# Editing a nanobody against thioredoxin domain-containing protein 17

The target is thioredoxin domain-containing protein 17 from lice (Phthiraptera), or possibly one domain of it: MVTEVHVDGYDALNELLHSLNPETKLVLYFAGQVNDKGENWCPDCQAAEPIVKEVLEECSKKNFTFIHVSVGSREEWKDPNCKFRTDERFKLTSVPTLIKFHSVERLNDIECQDKENIRMLFEDL

The starting nanobody is: EVQLVESGGGVVQPGGSLRLSCAASGSISSKKKMAWYRQAPGKQRELVALIFRNGAANSADSVKGRFTISRVNAKDTVYLQMNSLRPEDTALYYCYMLQRRDGDASRYWGQGTLVTVSS

Computed backbone of the complex, before any changes:
Amino acid sequence: MVTEVHVDGYDALNELLHSLNPETKLVLYFAGQVNDKGENWCPDCQAAEPIVKEVLEECSKKNFTFIHVSVGSREEWKDPNCKFRTDERFKLTSVPTLIKFHSVERLNDIECQDKENIRMLFEDL
Amino acid sequence: EVQLVESGGGVVQPGGSLRLSCAASGSISSKKKMAWYRQAPGKQRELVALIFRNGAANSADSVKGRFTISRVNAKDTVYLQMNSLRPEDTALYYCYMLQRRDGDASRYWGQGTLVTVSS
Repeated sequence: MVTEVHVDGYDALNELLHSLNPETKLVLYFAGQVNDKGENWCPDCQAAEPIVKEVLEECSKKNFTFIHVSVGSREEWKDPNCKFRTDERFKLTSVPTLIKFHSVERLNDIECQDKENIRMLFEDL
Repeated sequence: EVQLVESGGGVVQPGGSLRLSCAASGSISSKKKMAWYRQAPGKQRELVALIFRNGAANSADSVKGRFTISRVNAKDTVYLQMNSLRPEDTALYYCYMLQRRDGDASRYWGQGTLVTVSS
């Protein structure tokens, strides 16, 4: 069973990570903020969303936590001092980004639209 | 089925280089990822570097800048180029493959190749 969590912003993510058991298997999905109409300011995030969701639905027998992280508005993301860009755990250069936490495995940008890449990322959880 | 055979391990002085190789044979799918793991005496096996089917590759922070994983698809061979070796890199290095066929995943491990870094 996959536990899905949504957090908005760096502070919320940081608090959640501190509260989790160090042995918890985590995948972090970083994407732009969604407006009231369900639209993501990031086109690549908009395209990746249904693909990521489809693969998550295939994982009913796996046991890990999936954290959907909103990086905030386009303006907040474009700030070179954005904490998602500067934090050594993430060092984001693009959105969307999938990170298997405590692993070398990550998928950036267009790679998050390749369904087989996402399947491979989730397989060893 | 798939067999993985590692080679290239040995004894090297600190600051030296080694190139590990892993040859895969058998029923190999294009839908795969391959990796190098290592296990030092008394420690848990750790992921060192990984390469996805499309060539996307990543290395652990402890070896970033020093180790590079690469692949030759025509030979189903994965390499680990290890530069600036340190005594703490001494370990048994394992090749790993995960592949998917017809919706099923299979995992394969090599027997390991020993790397010793000592003066």

Numbering is sequential along each chain and follows no antibody scheme. All structures and outcomes here are computed predictions, not measurements.

The target's site includes a stretch from Val104 to Leu107 and a helix bearing hydrophobic Met120 and Leu121. Around them lie the acidic Glu105, Glu111, Asp114, Glu116, Glu123 and Asp124. The nanobody starts with all three binding loops in contact: CDR1 through Lys31 and Lys33, CDR2 through residues between 50 and 58, and CDR3 through residues between 96 and 107.

## Candidate 1: Phe52→Ile, Arg53→Phe

Predicted affinity rises with Phe52→Ile and Arg53→Phe. Position 52 leaves target Leu107, Met120 and Leu121 for Glu105. Position 53 trades a salt bridge with target Asp114 for packing against Leu107 and Asn117, while binder Lys31 takes over the bridge, which may offset the loss. Both edits carry forward, their separate effects unknown.

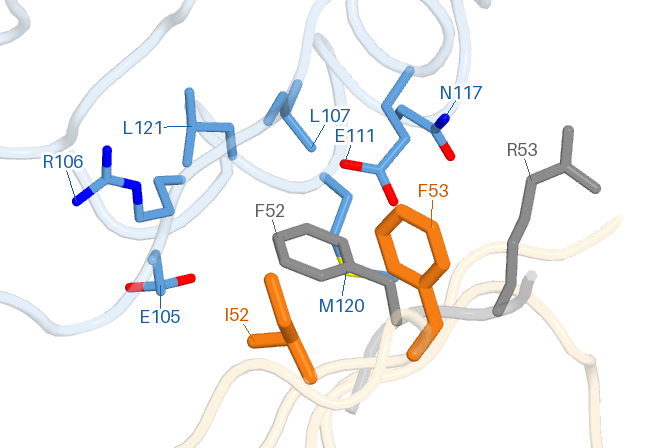
Phe52→Ile and Arg53→Phe near target Glu105, Leu107 and Met120, with old side chains gray, new ones orange and target residues blue. Throughout, dashed lines are the polar contacts of just the one model drawn; the description keeps to bonds found in a majority of the models.

## Candidate 2: Arg100→Ile, Ala105→Asn

Arg100→Ile with Ala105→Asn is expected to reduce affinity greatly. Isoleucine still lies against target Arg119 and Met120 but cannot form arginine's salt bridges to Glu116 and Glu123. A new hydrogen bond from binder Asn105 to target Glu123 apparently cannot replace the charge.

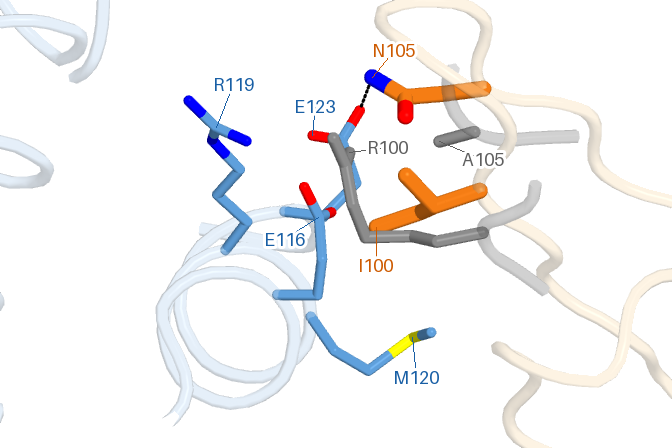
Arg100→Ile and Ala105→Asn beside target Glu116 and Glu123.

## Candidate 3: Asn58→Val, Arg100→Tyr

Asn58→Val and Arg100→Tyr come out far behind in the prediction. Previously, Asn58 touched target Val104 and Arg100 paired with two target glutamates. The binder cannot now be placed reliably, so the lost charge is only a plausible cause.

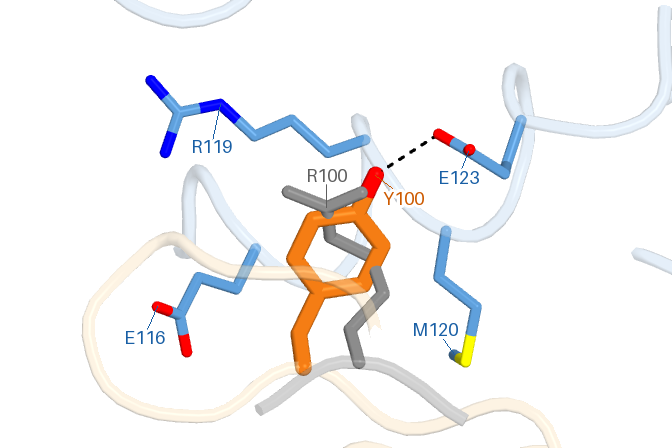
Arg100→Tyr with target Glu116, Arg119, Met120 and Glu123.

## Candidate 4: Leu98→Ala, Ala105→Pro

Leu98→Ala with Ala105→Pro is expected to hurt. Leucine rests against target Met120 and Glu123, whereas alanine only grazes Met120, probably leaving a gap. Pro105 keeps the contact with target Glu123, but binder Arg107 loses its salt bridge there.

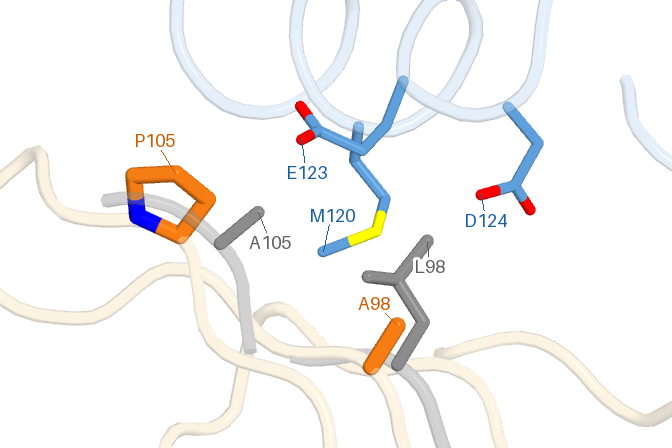
Leu98→Ala and Ala105→Pro near target Met120 and Glu123.

## Candidate 5: Phe53→Pro, Tyr96→Gly, Arg107→Lys

With Phe53→Pro, Tyr96→Gly and Arg107→Lys, predicted affinity falls steeply. The edits remove the ring lying on target Leu107 and replace the arginine that pairs with target Glu123 and Asp124. Proline and glycine may also disturb the backbone, but the modelled complex is too uncertain to show new contacts.

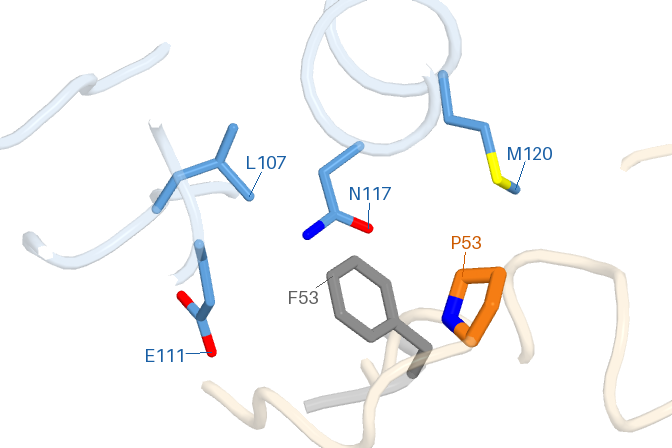
Phe53→Pro with target Leu107 and Asn117.

## Candidate 6: Lys31→Ile, Phe53→His, Gly103→Ser

The combination of Lys31→Ile, Phe53→His and Gly103→Ser is predicted to be deleterious. Position 31 loses its salt bridge to target Asp114 and its hydrogen bond to Asn117, while position 53 moves from target Leu107 and Asn117 to Glu116. Ser103 finds no stable partner. New packing by binder Lys32 on target Glu116 and Met120 seems insufficient compensation.

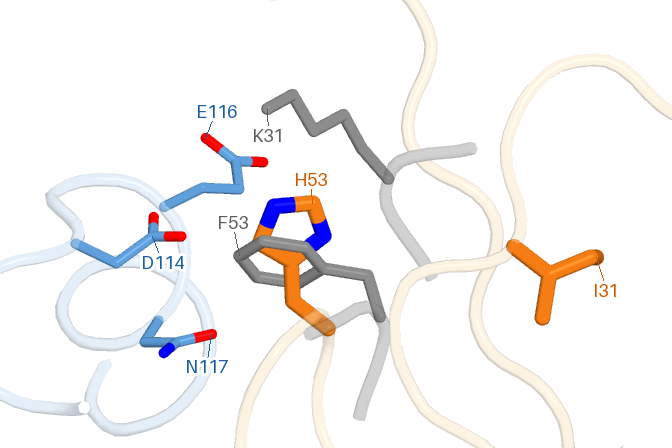
Phe53→His and Lys31→Ile near target Asp114, Glu116 and Asn117, with the old binder laid onto the new pose.

## Candidate 7: Asn54→Leu, Leu98→Tyr, Arg107→Ile

Asn54→Leu, Leu98→Tyr and Arg107→Ile are together expected to hurt badly, and no trustworthy arrangement emerges. Asn54 had hydrogen-bonded to target Glu111 and the Arg106 backbone, and Arg107 had paired with target Glu123 and Asp124. Hydrophobic side chains can do neither job, which may explain the loss.

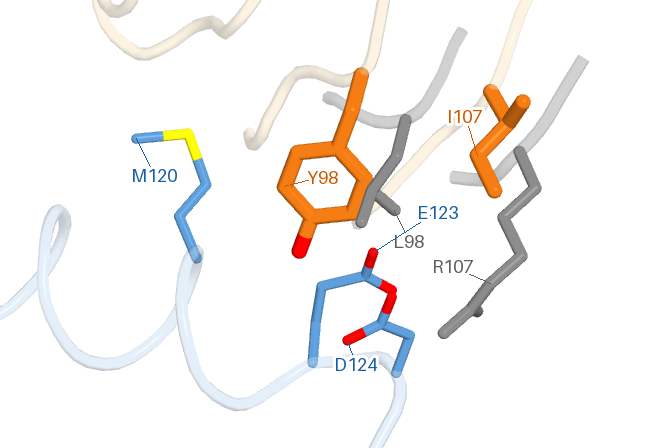
Leu98→Tyr and Arg107→Ile with target Met120, Glu123 and Asp124.

## Candidate 8: Ala57→Ile, Tyr96→Arg, Leu98→Val

Predicted affinity falls sharply with Ala57→Ile, Tyr96→Arg and Leu98→Val. Arg96 gains a salt bridge to target Asp124, Val98 keeps target Met120 but loses Glu123, and position 57 still only brushes target Val104. The shorter side chain at 98 may contribute, but these contacts do not explain so large a drop.

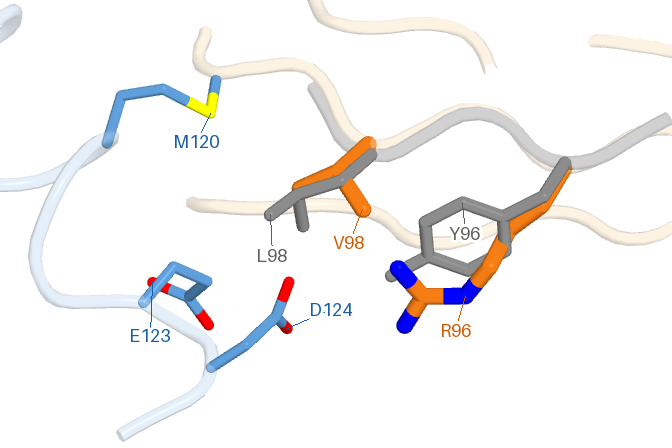
Leu98→Val and Tyr96→Arg beside target Met120, Glu123 and Asp124.

## Candidate 9: Arg100→Gly, Gly103→Tyr

Arg100→Gly with Gly103→Tyr is predicted to be strongly deleterious. The salt bridges from position 100 are removed, and a bulky ring replaces a glycine that skimmed target Glu116. Either could matter, since the binder's placement is left unresolved.

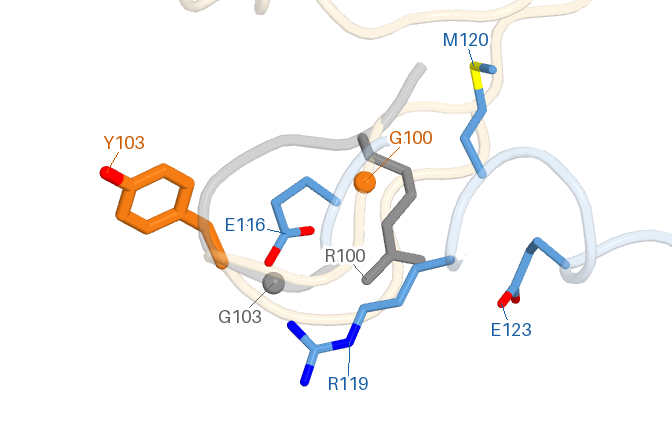
Arg100→Gly and Gly103→Tyr with target Glu116 and Glu123.

## Candidate 10: Ile52→Phe, Gly103→Ser

Ile52→Phe and Gly103→Ser are expected to enhance affinity greatly over candidate 1. The restored ring keeps target Glu105 and regains Met120 and Leu121, probably covering this hydrophobic patch better than isoleucine. Ser103 hydrogen-bonds to target Glu116, which it did not do in candidate 6, so its role seems to depend on context. Neither edit is tested alone, and both carry forward in the best design so far.

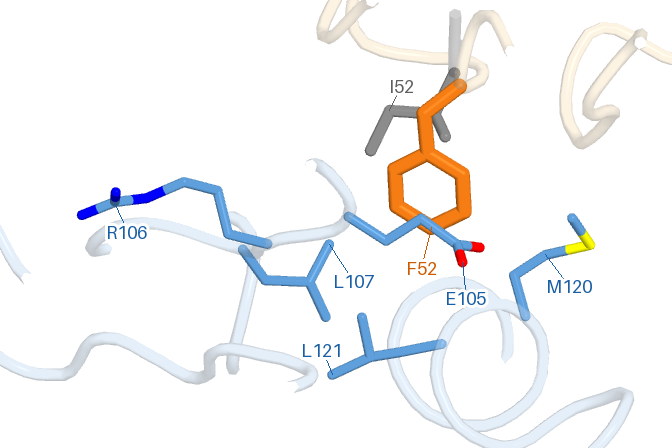
Ile52→Phe near target Glu105, Met120 and Leu121.

## Candidate 11: Leu98→Trp, Arg100→Gln

Leu98→Trp and Arg100→Gln leave the design far behind in the prediction. Tryptophan adds contact with target Arg119, but neutral glutamine merely rests against Glu116. Binder Ser103 loses its hydrogen bond, and binder Arg107 its bridge to target Asp124. These losses appear to outweigh the gains, including a bridge from binder Lys33 to target Glu123.

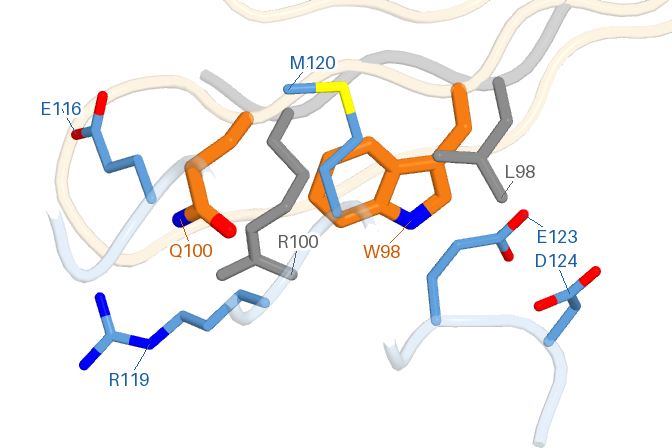
Leu98→Trp and Arg100→Gln beside target Glu116, Arg119 and Glu123.

## Candidate 12: Lys33→Tyr, Ser103→Lys

Lys33→Tyr with Ser103→Lys is expected to reduce affinity. Tyrosine keeps contact with target Met120 and removes a positive charge near target Lys100, but exchanges salt bridges to Glu105 and Asp124 for a hydrogen bond to Asp124, probably a poor trade. Binder Lys103 hardly reaches target Glu116, serine's former partner.

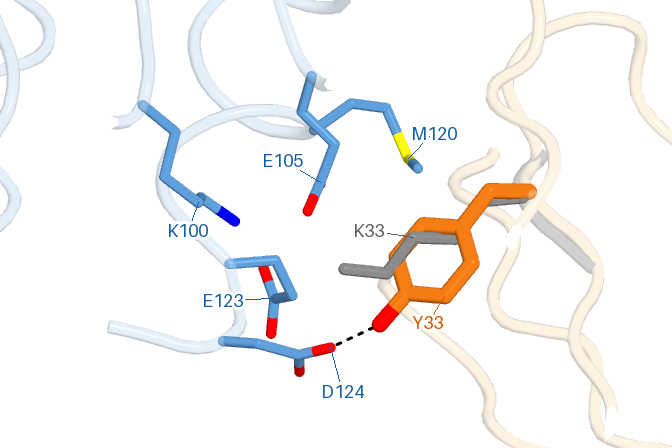
Lys33→Tyr among target Lys100, Glu105, Met120 and Asp124.

## Candidate 13: Lys31→Arg, Phe52→Leu, Ala56→Pro

After Lys31→Arg, Phe52→Leu and Ala56→Pro, predicted affinity falls a long way. The binder shifts: position 31 leaves target Asp114 and Asn117 for Glu116, and position 56 leaves target Val104 for Glu111. Leu52 retains only target Met120, and binder Phe53 lifts off target Leu107 and Asn117. Thinner CDR2 packing is a likely contributor.

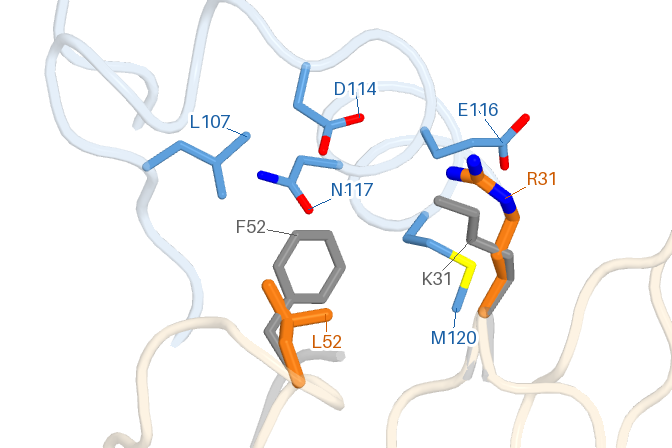
Phe52→Leu and Lys31→Arg near target Asp114, Glu116 and Met120, with the old binder laid onto the new pose.

## Candidate 14: Phe53→Leu, Asn54→Asp

Phe53→Leu with Asn54→Asp is predicted to be highly deleterious. Position 53 gives up target Leu107 and Asn117 for Glu116. Asp54 hydrogen-bonds to target Asn117 instead of Arg106 and Glu111, and brings a negative charge near target Asp114, where repulsion is plausible. Binder Lys31 switches its bridge from target Asp114 to Glu116.

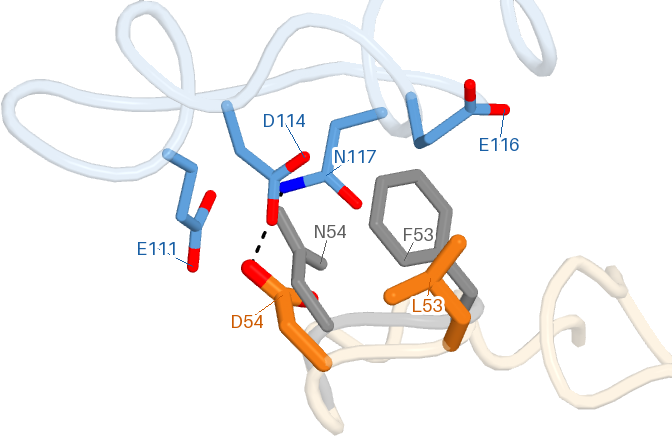
Asn54→Asp and Phe53→Leu near target Asp114, Glu116 and Asn117, with the old binder laid onto the new pose.

## Candidate 15: Asn58→Ile, Arg100→Pro, Ser103→Asp

Asn58→Ile, Arg100→Pro and Ser103→Asp are expected to reduce affinity severely. Position 58 still touches target Val104, but Pro100 forms no salt bridges and Asp103 loses the hydrogen bond to target Glu116. Binder Asp104 also ends up near target Glu123. A more negative CDR3 probably suits this acidic surface poorly.

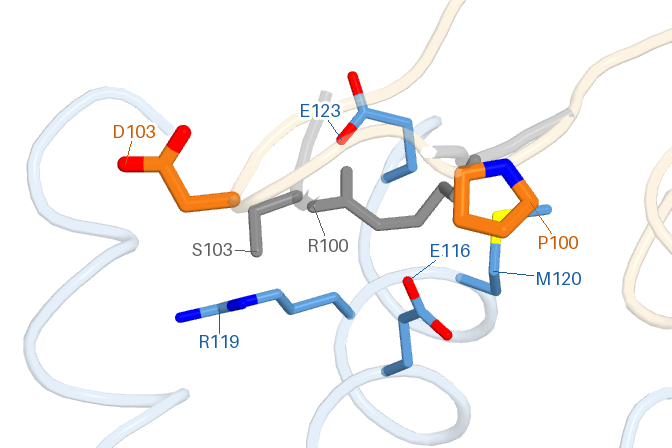
Arg100→Pro and Ser103→Asp beside target Glu116, Arg119 and Glu123.

## Candidate 16: Phe52→Asp, Ala57→Ile

With Phe52→Asp and Ala57→Ile, the design comes out far behind in the prediction and has no dependable binding geometry. Ala57 scarcely met target Val104, so the likelier cause is putting a carboxylate in place of the ring that covered target Met120 and Leu121.

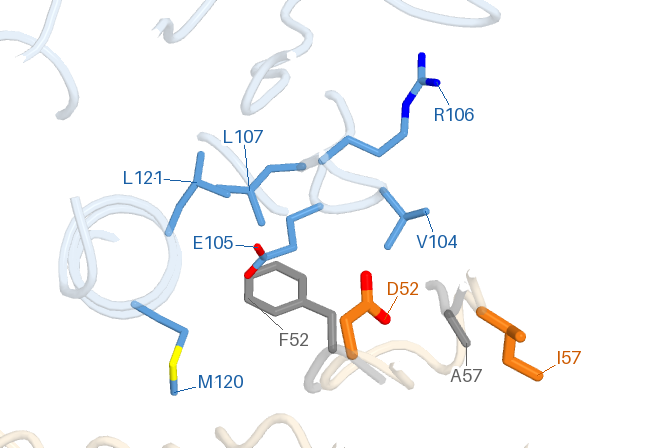
Phe52→Asp and Ala57→Ile with target Val104, Met120 and Leu121.

## Candidate 17: Phe53→Arg, Ala56→Val, Ala105→Lys

Phe53→Arg, Ala56→Val and Ala105→Lys are expected to help relative to candidate 10. Arg53 gives up the ring's packing but reclaims the bridge to target Asp114 from binder Lys31. Position 56 moves from target Val104 to Glu111, and binder Phe52 gains target Leu107. Lys105 adds a salt bridge to target Glu123, although it approaches target Lys62. Better charge pairing and packing may both contribute, and all three edits are kept.

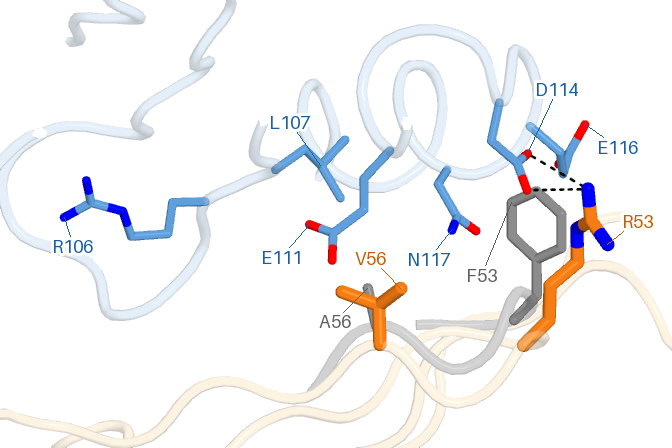
Phe53→Arg and Ala56→Val near target Glu111, Asp114 and Glu116, with the old binder laid onto the new pose.

## The resulting design

Candidate 17 is the best overall: EVQLVESGGGVVQPGGSLRLSCAASGSISSKKKMAWYRQAPGKQRELVALIFRNGVANSADSVKGRFTISRVNAKDTVYLQMNSLRPEDTALYYCYMLQRRDSDKSRYWGQGTLVTVSS

With positions 52 and 53 back to their original residues, it differs from the start by Ala56→Val, Gly103→Ser and Ala105→Lys. Its predicted affinity is far higher, and its interface is modelled with confidence. Some earlier contacts are absent from this final model, including the Ser103 hydrogen bond and the bridge from binder Arg100 to target Glu123.

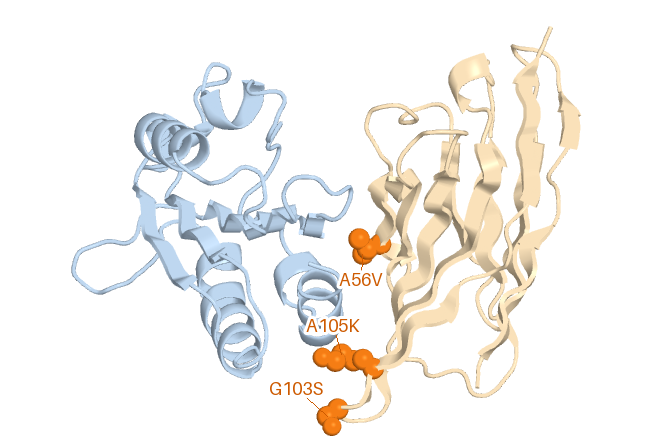
The final complex, with the target pale blue, the binder pale orange and side chains that differ from the start as orange spheres.

## What this target wants from a binder

The predictions favor a hydrophobic center ringed by positive charge, although each position's role is inferred from grouped edits. At the center, they favor aromatic Phe52 over target Leu107, Met120 and Leu121, and medium-sized Leu98 against target Met120 and Glu123.

Around it, they favor basic side chains that reach an acid: Lys33 to target Glu105 and Asp124, Arg100 to target Glu116, Lys105 to target Glu123, and Arg107 to target Glu123 and Asp124. Either Arg53 or Lys31 can serve target Asp114. Neutral, polar Asn54 and Ser103 and compact Val56 complete the preferred binder.

The predictions disfavor replacing binder Arg100, resizing Leu98, or placing acids at binder positions 52, 54 and 103. They also caution against trusting a new contact alone, since even an added salt bridge can accompany a large predicted loss.